# An antibody against a DUF4097 domain protein

How does an antibody grip a surface of strands and loops where acidic side chains, hydrophobic side chains and exposed backbone lie close together? Each asks for a different partner, and burying a polar group without one costs energy. That is the problem posed by this site on a DUF4097 domain-containing protein from Sulfurisphaera.

Target sequence: MSIYLNDINGNVMLINTNTSVIKLNSVNGNIKAEDFYFFHGLIKTLNGNIELKNAIGNYLKASTTNGNIFMIVNKYFNLTYYLNTRNGDIEITALPSIRIVTYSGVTHPPPVIHVNTTNGNVDVNTI

Starting antibody Fv: VH: QVQLVQSGAEVKKPGSSVKVSCKASGYNFARRLSHWVRQAPGQGLEWMGWIRASEDRTQYNEKFKGRVTITADKSTSTAYMELSSLRSEDTAVYYCARLGSKSFYWGQGTTVTVSS VL: DIQMTQSPSSLSASVGDRVTITCKASQNVDKFLAWYQQKPGKAPKSLISSGSNLQSGVPSRFSGSGSGTDFTLTISSLQPEDFATYFCQQLNYTPYTFGQGTKVEIK

Predicted starting complex, target first:
Amino acid sequence: MSIYLNDINGNVMLINTNTSVIKLNSVNGNIKAEDFYFFHGLIKTLNGNIELKNAIGNYLKASTTNGNIFMIVNKYFNLTYYLNTRNGDIEITALPSIRIVTYSGVTHPPPVIHVNTTNGNVDVNTI
Amino acid sequence: QVQLVQSGAEVKKPGSSVKVSCKASGYNFARRLSHWVRQAPGQGLEWMGWIRASEDRTQYNEKFKGRVTITADKSTSTAYMELSSLRSEDTAVYYCARLGSKSFYWGQGTTVTVSS
Amino acid sequence: DIQMTQSPSSLSASVGDRVTITCKASQNVDKFLAWYQQKPGKAPKSLISSGSNLQSGVPSRFSGSGSGTDFTLTISSLQPEDFATYFCQQLNYTPYTFGQGTKVEIK
Repeated sequence: MSIYLNDINGNVMLINTNTSVIKLNSVNGNIKAEDFYFFHGLIKTLNGNIELKNAIGNYLKASTTNGNIFMIVNKYFNLTYYLNTRNGDIEITALPSIRIVTYSGVTHPPPVIHVNTTNGNVDVNTI
Repeated sequence: QVQLVQSGAEVKKPGSSVKVSCKASGYNFARRLSHWVRQAPGQGLEWMGWIRASEDRTQYNEKFKGRVTITADKSTSTAYMELSSLRSEDTAVYYCARLGSKSFYWGQGTTVTVSS
Repeated sequence: DIQMTQSPSSLSASVGDRVTITCKASQNVDKFLAWYQQKPGKAPKSLISSGSNLQSGVPSRFSGSGSGTDFTLTISSLQPEDFATYFCQQLNYTPYTFGQGTKVEIK
């Protein structure tokens, strides 16, 4: 089962889902995904924030340009988080058991989550 | 321009508490983390915890579990750190900090002296 | 907790000398590493972020290198105003941890 959601100015929200493919798009709206399972996911906005809570799956790419990315990670699911921002800060308050890397250096196989913004911050917590 | 301005020096008796303030300006205080770090005389730096005022969420270094409370007031853009049951080894300079340009930007520090 | 170990604990050098300070993390901290300068009675001042990125307003004689577990701060030609203590900090995992410091003294 796949979930495809597109919006321009409205917020996009995904809660309590189990799918094979997720594709969430906005231009100016915020995107929130919480308690979700996927094999492959793409989440994109331009001027909105992205909030990801308890993401469990094989591959996810989340990007915005002028917004912040906030993540609360599942500390019991072993995956690698790739974090990048050009002009913002990366603030990591996760425990050492969570593998967090930049785009440079070592490449890890799936399961992986890539997050990228240009003019915003990336914040990662384990709760 | 980013500024972190801390309250003045304090002298305290063992067993009492101290509450240090840190007034922020020049950035989105509510959405950014306020960190607290201390440095005992002649010693290294020790991270104590953080608060995000927008969510009233905190994380504490386990070393200080039960003795430290970090709070914030969004309306005044001020973070607070309270340390209770003070001992002589709590004598230190206490700093607030925020992450900016991928490293900490520091307040000027608040000296807390615990003596009988 | 991630231990950050600096070497040396202190050093004495002359103006114009090249100074190298190392910082070793007990586990991989990727590039989430900052260097600070602290003068007596003052708050730490950021010199380097992300292992090698020079902070705005910091003289180009300061440089940083490394990733993972091994990091180096270099002062290419020591100046009188560089008399200070230098700290590394990892920002990859909480609790954030600092090296014990390296005191640089001018001969």

All structures and outcomes here come from computational prediction rather than measurement, and real binding may differ. H: and L: mark the antibody's heavy and light chains, each numbered sequentially; residues without a prefix belong to the target. Each mutant is built on, and compared with, the best design so far, called the parent.

## L:p.Leu91Ile + L:p.Asn92Leu + L:p.Thr94Val

In CDR-L3, L:Leu91 grazes Ile92, L:Asn92 grazes Ile92 and Ile100, and L:Thr94 rests on Thr93 while pairing backbones with Ala94. What happens when the loop becomes more hydrophobic?

The modelled interface improves, and this mutant becomes the parent. L:Leu92 packs against Ile92 and Ile100 and hydrogen-bonds backbone to backbone with Ala94, while L:Ile91 and L:Val94 preserve the earlier contacts. Elsewhere, H:Ser101 bonds to the Ile90 backbone, H:Arg32 trades Asp123 for Asp89, and H:His35 releases Glu91. Covering the isoleucines plausibly helps, though no mutation is tested alone.

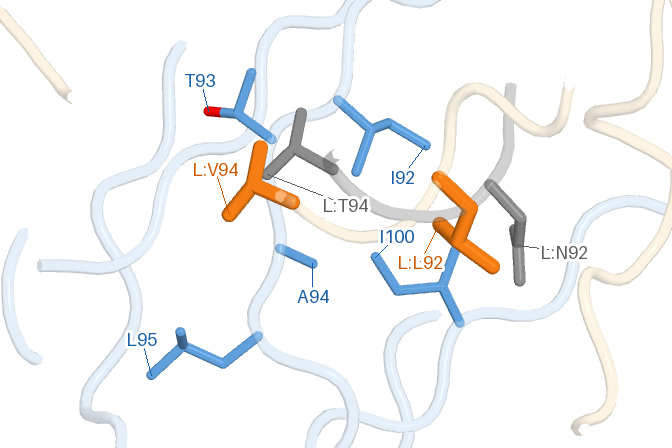
L:p.Asn92Leu + L:p.Thr94Val beside Ile92, Thr93, Ala94 and Ile100, with old side chains gray, new ones orange and target residues blue. Dashes in these pictures mark polar contacts in a single prediction; the text goes by what most predictions agree on, which may be fewer bonds.

## H:p.Leu33Asn + H:p.Arg52Thr

H:Leu33 in CDR-H1 lies against Glu91 and bonds to it through its backbone. H:Arg52 in CDR-H2 forms a salt bridge with Asp123 and a hydrogen bond with Asn125. How do small polar replacements fare?

They are expected to reduce affinity, so the parent stands. H:Asn33 retains the backbone bond without the packing, and H:Thr52 only brushes Asn125, probably lacking arginine's reach and charge. H:Glu55 now meets Phe70 and Lys53 but also approaches the like-charged Glu51.

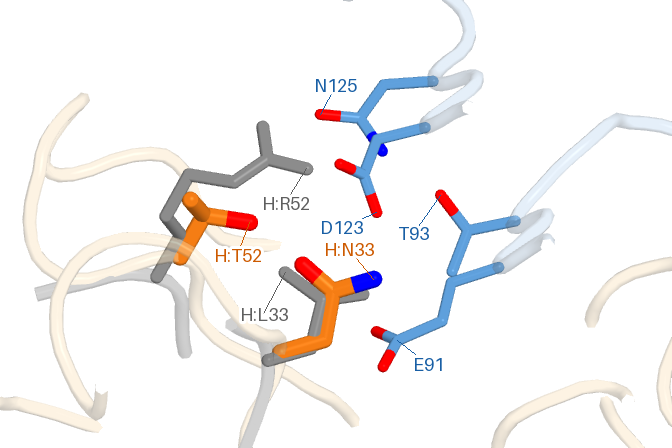
H:p.Leu33Asn + H:p.Arg52Thr with Glu91, Asp123 and Asn125.

## H:p.Arg52Pro + L:p.Leu92Phe

H:Arg52 holds Asp123 and Asn125, and L:Leu92 covers Ile92 and Ile100. What do a rigid proline and an aromatic ring bring?

This mutant is expected to be a much weaker binder and is set aside. H:Pro52 has no lasting contact. L:Phe92 still covers the isoleucines but loses the Ala94 backbone bond, and CDR-H3 gives up bonds to Arg86, Asp89 and Ile90. The ring may displace its loop, although proline could account for much of the loss.

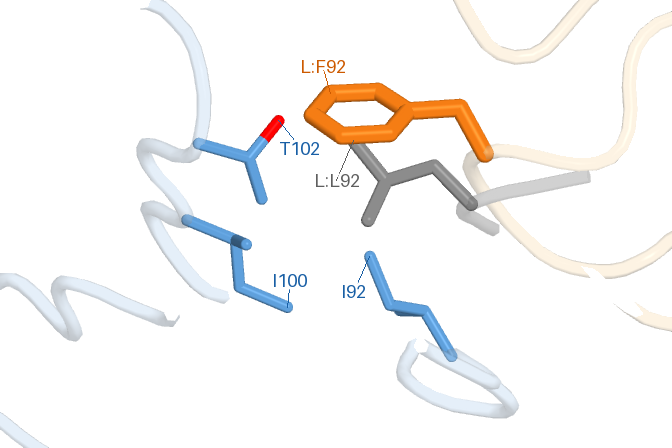
L:p.Leu92Phe next to Ile92, Ile100 and Thr102.

## H:p.Leu33Ala + H:p.Ser101Asp + L:p.Leu92Glu + L:p.Val94Ala

H:Leu33 contacts Glu91, H:Ser101 in CDR-H3 bonds to the Ile90 backbone, L:Leu92 covers the isoleucines, and L:Val94 leans on Thr93. What follows from introducing alanines and acids here?

The combination is predicted to destabilize the complex severely and is dropped. No reliable binding arrangement emerges, so new contacts cannot be read. Carboxylates near Asp89 and against hydrophobic side chains are plausible liabilities, as is the reduced bulk.

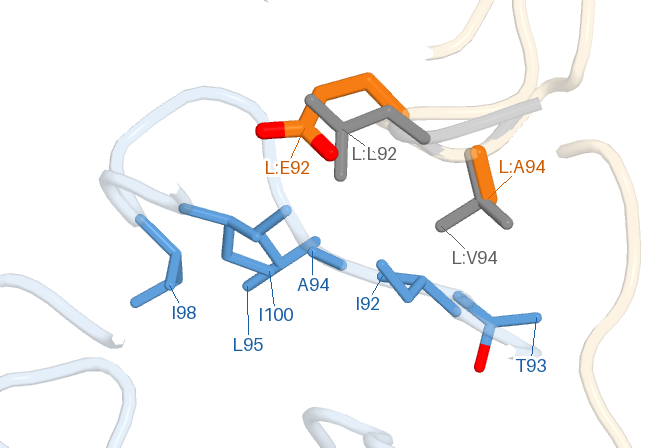
L:p.Leu92Glu + L:p.Val94Ala laid onto the parent's pose, with Ile92, Thr93, Ala94 and Ile100.

## H:p.Gly100Asn + L:p.Leu92Arg

H:Gly100 lightly touches Asp89 and Ile90, while L:Leu92 sits on Ile92 and Ile100. How does the site respond to an added amide and a positive charge?

The modelled interface deteriorates sharply, and the parent stays. H:Asn100 merely skims Asp89. L:Arg92 makes little contact with the isoleucines and lacks the Ala94 bond, and hydrogen bonds to Asp89, Pro96 and Asn125 vanish elsewhere. This hydrophobic patch seems ill suited to either charge.

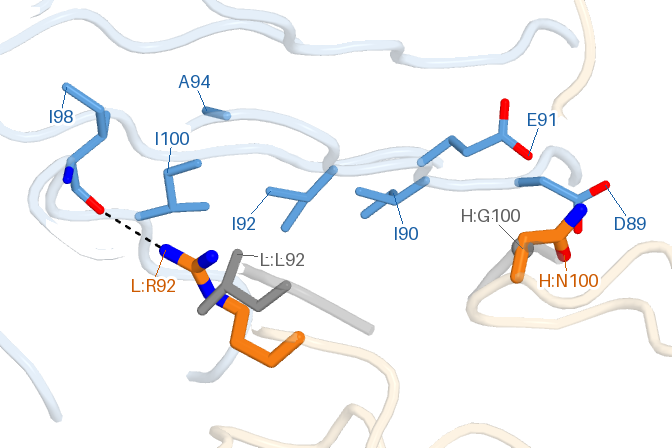
H:p.Gly100Asn + L:p.Leu92Arg with Asp89, Ile90, Ile92 and Ile100.

## L:p.Asp30Gln + L:p.Tyr93Ile + L:p.Tyr96Met

L:Asp30 in CDR-L1 hydrogen-bonds to the side chain and backbone of Thr102. L:Tyr93 lies along Ala94, Leu95 and Pro96 and bonds to the Ile98 backbone; L:Tyr96 touches Thr93 and bonds to the Ile92 backbone. What comes of replacing all three?

Affinity is expected to fall steeply, and the mutant is discarded. Its placement on the target is too uncertain to interpret. Isoleucine and methionine lack tyrosine's hydroxyl, which may leave target backbone unpartnered, but glutamine could also contribute.

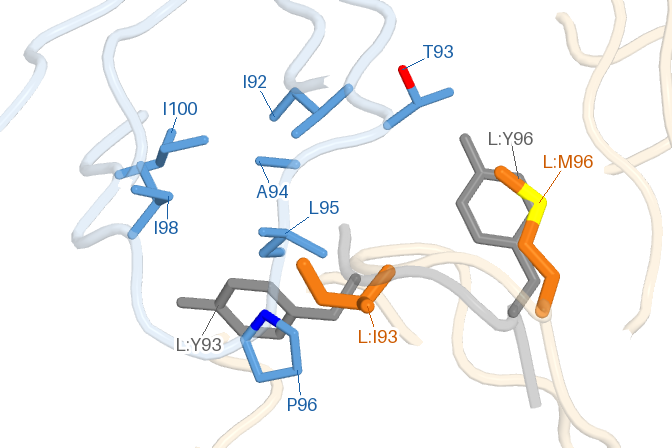
L:p.Tyr93Ile + L:p.Tyr96Met with Ile92, Thr93, Leu95, Pro96 and Ile98.

## H:p.Lys102Trp + H:p.Ser103Tyr

H:Lys102 bonds to the Arg86 backbone and, through its own backbone, to Asp89. H:Ser103 also bonds to Asp89. What do aromatics do at this part of CDR-H3?

They are predicted to destabilize the complex and are not kept. H:Trp102 finds Ile90 and Thr102, but H:Tyr103 has no consistent partner. H:Ser101 lets go of Ile90, and H:Arg32 moves from Asp89 to Asp123. The new packing apparently fails to repay the lost polar bonds.

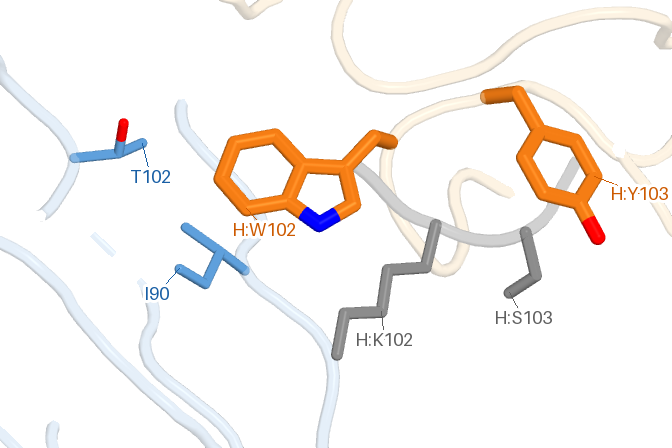
H:p.Lys102Trp + H:p.Ser103Tyr near Ile90 and Thr102, with the parent laid onto the mutant's pose.

## H:p.Arg52Asn + L:p.Asp30Tyr

H:Arg52 pairs with Asp123 and Asn125; L:Asp30 touches Val101 and bonds to Thr102. What is the effect of making both positions neutral?

A large reduction in affinity is expected, leaving the parent in place. H:Asn52 only grazes Phe70. L:Tyr30 packs against Ile100 and Val101 without bonding to Thr102, and L:Leu92 loses its Ala94 bond. Polar anchors disappear from both chains, which probably outweighs the ring's packing.

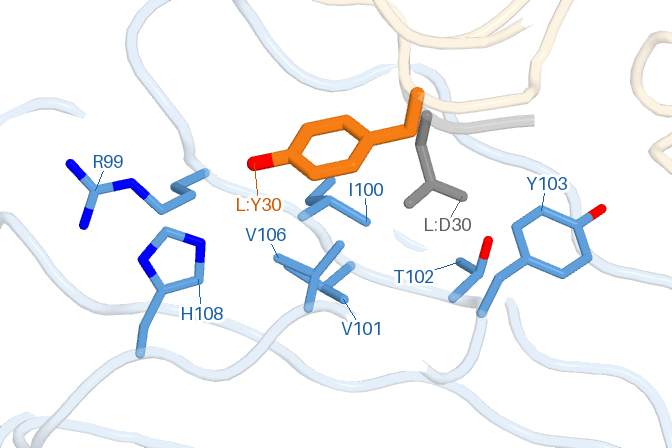
L:p.Asp30Tyr beside Ile100, Val101, Thr102 and Tyr103.

## H:p.Arg32Ala + H:p.Leu33Ile + H:p.Arg52Glu + L:p.Asp30Thr

H:Arg32 forms salt bridges with Asp89 and Glu91, H:Leu33 contacts Glu91, H:Arg52 pairs with Asp123, and L:Asp30 holds Thr102. Where does this redistribution of charge lead?

It yields what is expected to be a far weaker binder, which goes no further. The prediction settles on no trustworthy arrangement. Removing the arginines and placing glutamate opposite Asp123 likely spoils the match to the acidic strands, though individual effects cannot be separated.

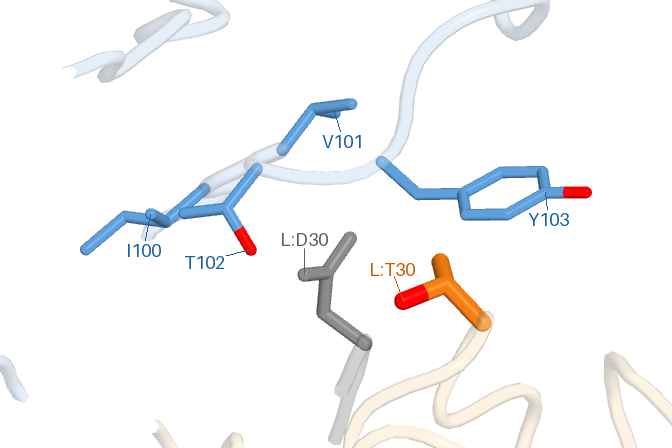
L:p.Asp30Thr with Ile100, Val101, Thr102 and Tyr103.

## H:p.Gly100Trp + L:p.Gln27Asn + L:p.Leu92Ile + L:p.Tyr96Ile

H:Gly100 skims Asp89 and Ile90, and L:Leu92 covers Ile92 and Ile100. L:Gln27 and L:Tyr96 bond to the backbones of Pro96 and Ile92, respectively. How do these changes of size and shape play out?

The modelled interface deteriorates, and the parent is retained. L:Ile92 reproduces leucine's contacts, but L:Asn27 and L:Ile96 fall out of regular contact. H:Trp100 hardly meets Asp89, and H:Ser101 separates from Ile90. Lost bonds to the target backbone look like the main cost.

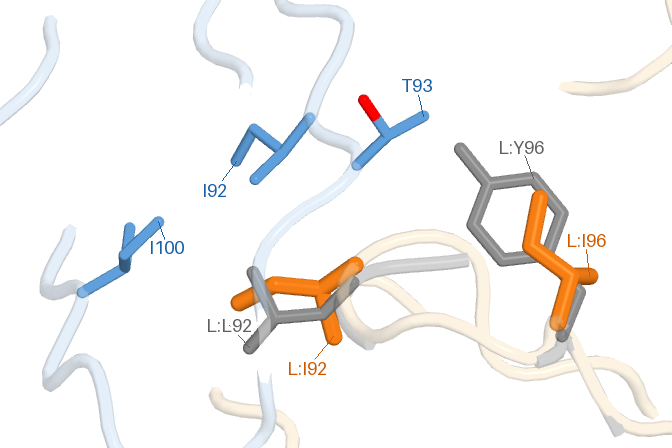
L:p.Leu92Ile + L:p.Tyr96Ile with Ile92, Thr93 and Ile100.

## H:p.Glu55Lys + H:p.Arg57Val

In CDR-H2, H:Glu55 has no regular partner, while H:Arg57 bonds to Asn125 and packs against it and Ile127. What happens when one charge is reversed and the other removed?

The pair is predicted to stabilize the complex, and this mutant becomes the parent. H:Lys55 forms a salt bridge with Glu51 and rests on Phe70, which H:Arg52 now also packs against. H:Val57 keeps the Ile127 contact but gives up Asn125. Complementing Glu51 is a likely benefit, although valine's share is unknown.

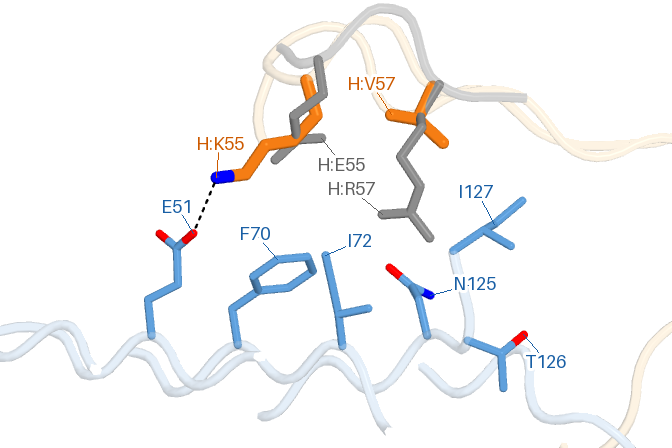
H:p.Glu55Lys + H:p.Arg57Val with Glu51, Phe70, Asn125 and Ile127.

## H:p.Leu99Phe + H:p.Ser103Arg + L:p.Phe32Tyr

H:Leu99 grazes Glu91, H:Ser103 bonds to Asp89, and L:Phe32 in CDR-L1 packs against Ile90, Ile92 and Thr102. What do larger side chains do here?

Predicted affinity is essentially unchanged, so the parent remains. H:Phe99 still only grazes Glu91, and L:Tyr32 exchanges Thr102 for Ile100. H:Arg103 forms a salt bridge with Asp89, but H:Arg32 leaves Asp89 for Asp123. The rearrangements may simply offset one another.

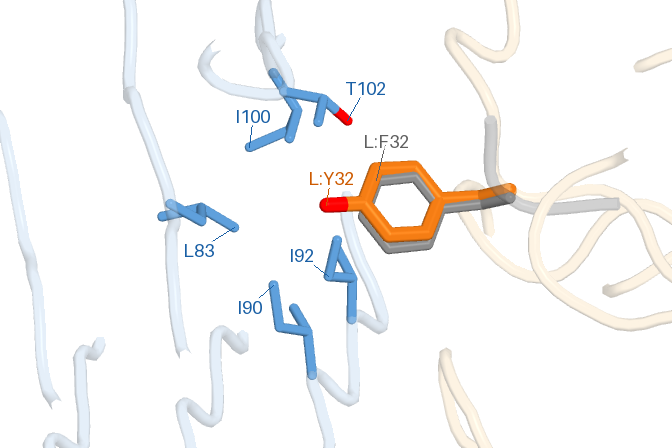
L:p.Phe32Tyr among Ile90, Ile92, Ile100 and Thr102.

## H:p.Trp50Met + H:p.Val57Trp

H:Trp50 spans Thr93 and Ile127, and H:Val57 also touches Ile127. Does it matter where CDR-H2 carries its tryptophan?

The modelled interface deteriorates greatly, and the mutant is not kept. H:Met50 touches only Thr93 and H:Trp57 lies on Asn125, so neither covers Ile127. H:Ser101 also loses its Ile90 bonds, and H:Arg98 its salt bridge with Asp89. Shifting the bulk may disturb how the whole heavy chain sits.

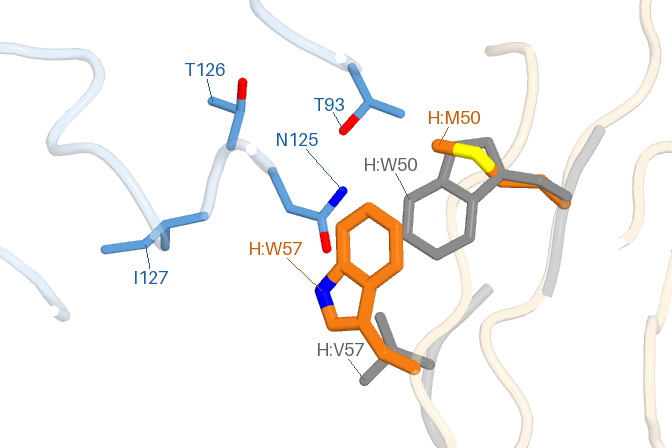
H:p.Trp50Met + H:p.Val57Trp with Thr93, Asn125 and Ile127.

## H:p.Leu99Ile + H:p.Ser103Gly + H:p.Phe104Ser + L:p.Phe32Met

H:Leu99 brushes Glu91, H:Ser103 bonds to Asp89, H:Phe104 has no sustained target contact, and L:Phe32 lies on Ile90, Ile92 and Thr102. What results from a lighter CDR-H3 and a flexible methionine?

These mutations are expected to enhance affinity and are carried forward. L:Met32 keeps Ile92 and Thr102 and exchanges Ile90 for Tyr103. H:Ser101 gains bonds to Asp89 and H:Trp50 reaches Asn125, although H:Arg98 releases Asp89. H:Ile99 and H:Gly103 touch the target only lightly and H:Ser104 stays clear, so their contacts explain little. Smaller residues may let the loop settle differently.

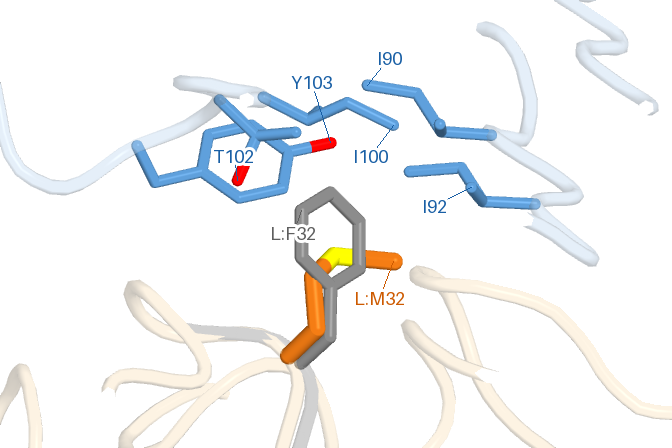
L:p.Phe32Met with Ile90, Ile92, Thr102 and Tyr103.

## What the predictions favor

The last mutant is the best overall. Its interface is modelled with confidence, and it is expected to be a much stronger binder than the starting antibody.

Final design: VH: QVQLVQSGAEVKKPGSSVKVSCKASGYNFARRLSHWVRQAPGQGLEWMGWIRASKDVTQYNEKFKGRVTITADKSTSTAYMELSSLRSEDTAVYYCARIGSKGSYWGQGTTVTVSS VL: DIQMTQSPSSLSASVGDRVTITCKASQNVDKMLAWYQQKPGKAPKSLISSGSNLQSGVPSRFSGSGSGTDFTLTISSLQPEDFATYFCQQILYVPYTFGQGTKVEIK

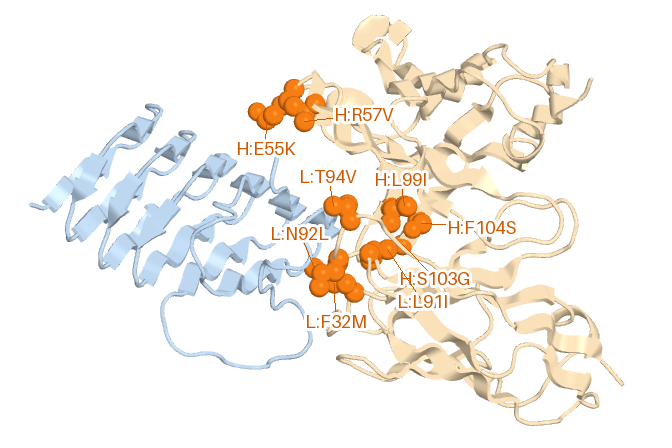
The final complex, with the target pale blue, the antibody pale orange and side chains that differ from the start as orange spheres.

Because mutations come in groups, preferences at single positions remain inferences. On the heavy chain, the predictions favor long basic side chains facing the acids: H:Arg32 at Asp89 and Glu91, H:Lys55 at Glu51, and H:Arg52 near Asp123, where it also meets Phe70 and Asn125. Small, polar H:Ser101 bonds to Asp89 and the Ile90 backbone, while H:Trp50 and compact H:Val57 cover Ile127.

On the light chain, they favor uncharged, nonaromatic packing from L:Leu92 on Ile92 and Ile100, with flexible L:Met32 alongside. Hydrogen bonds to the target backbone come from the short acid L:Asp30 at Thr102 through Ser104, the amide L:Gln27 at Pro96, and the tyrosines L:Tyr93 and L:Tyr96 at Ile98 and Ile92.

They disfavor charge against the isoleucine patch, acids facing the acidic strands, replacement of H:Arg52 or L:Asp30, tryptophan in the middle of CDR-H3, and bulk gained at the expense of hydrogen bonds to the target backbone.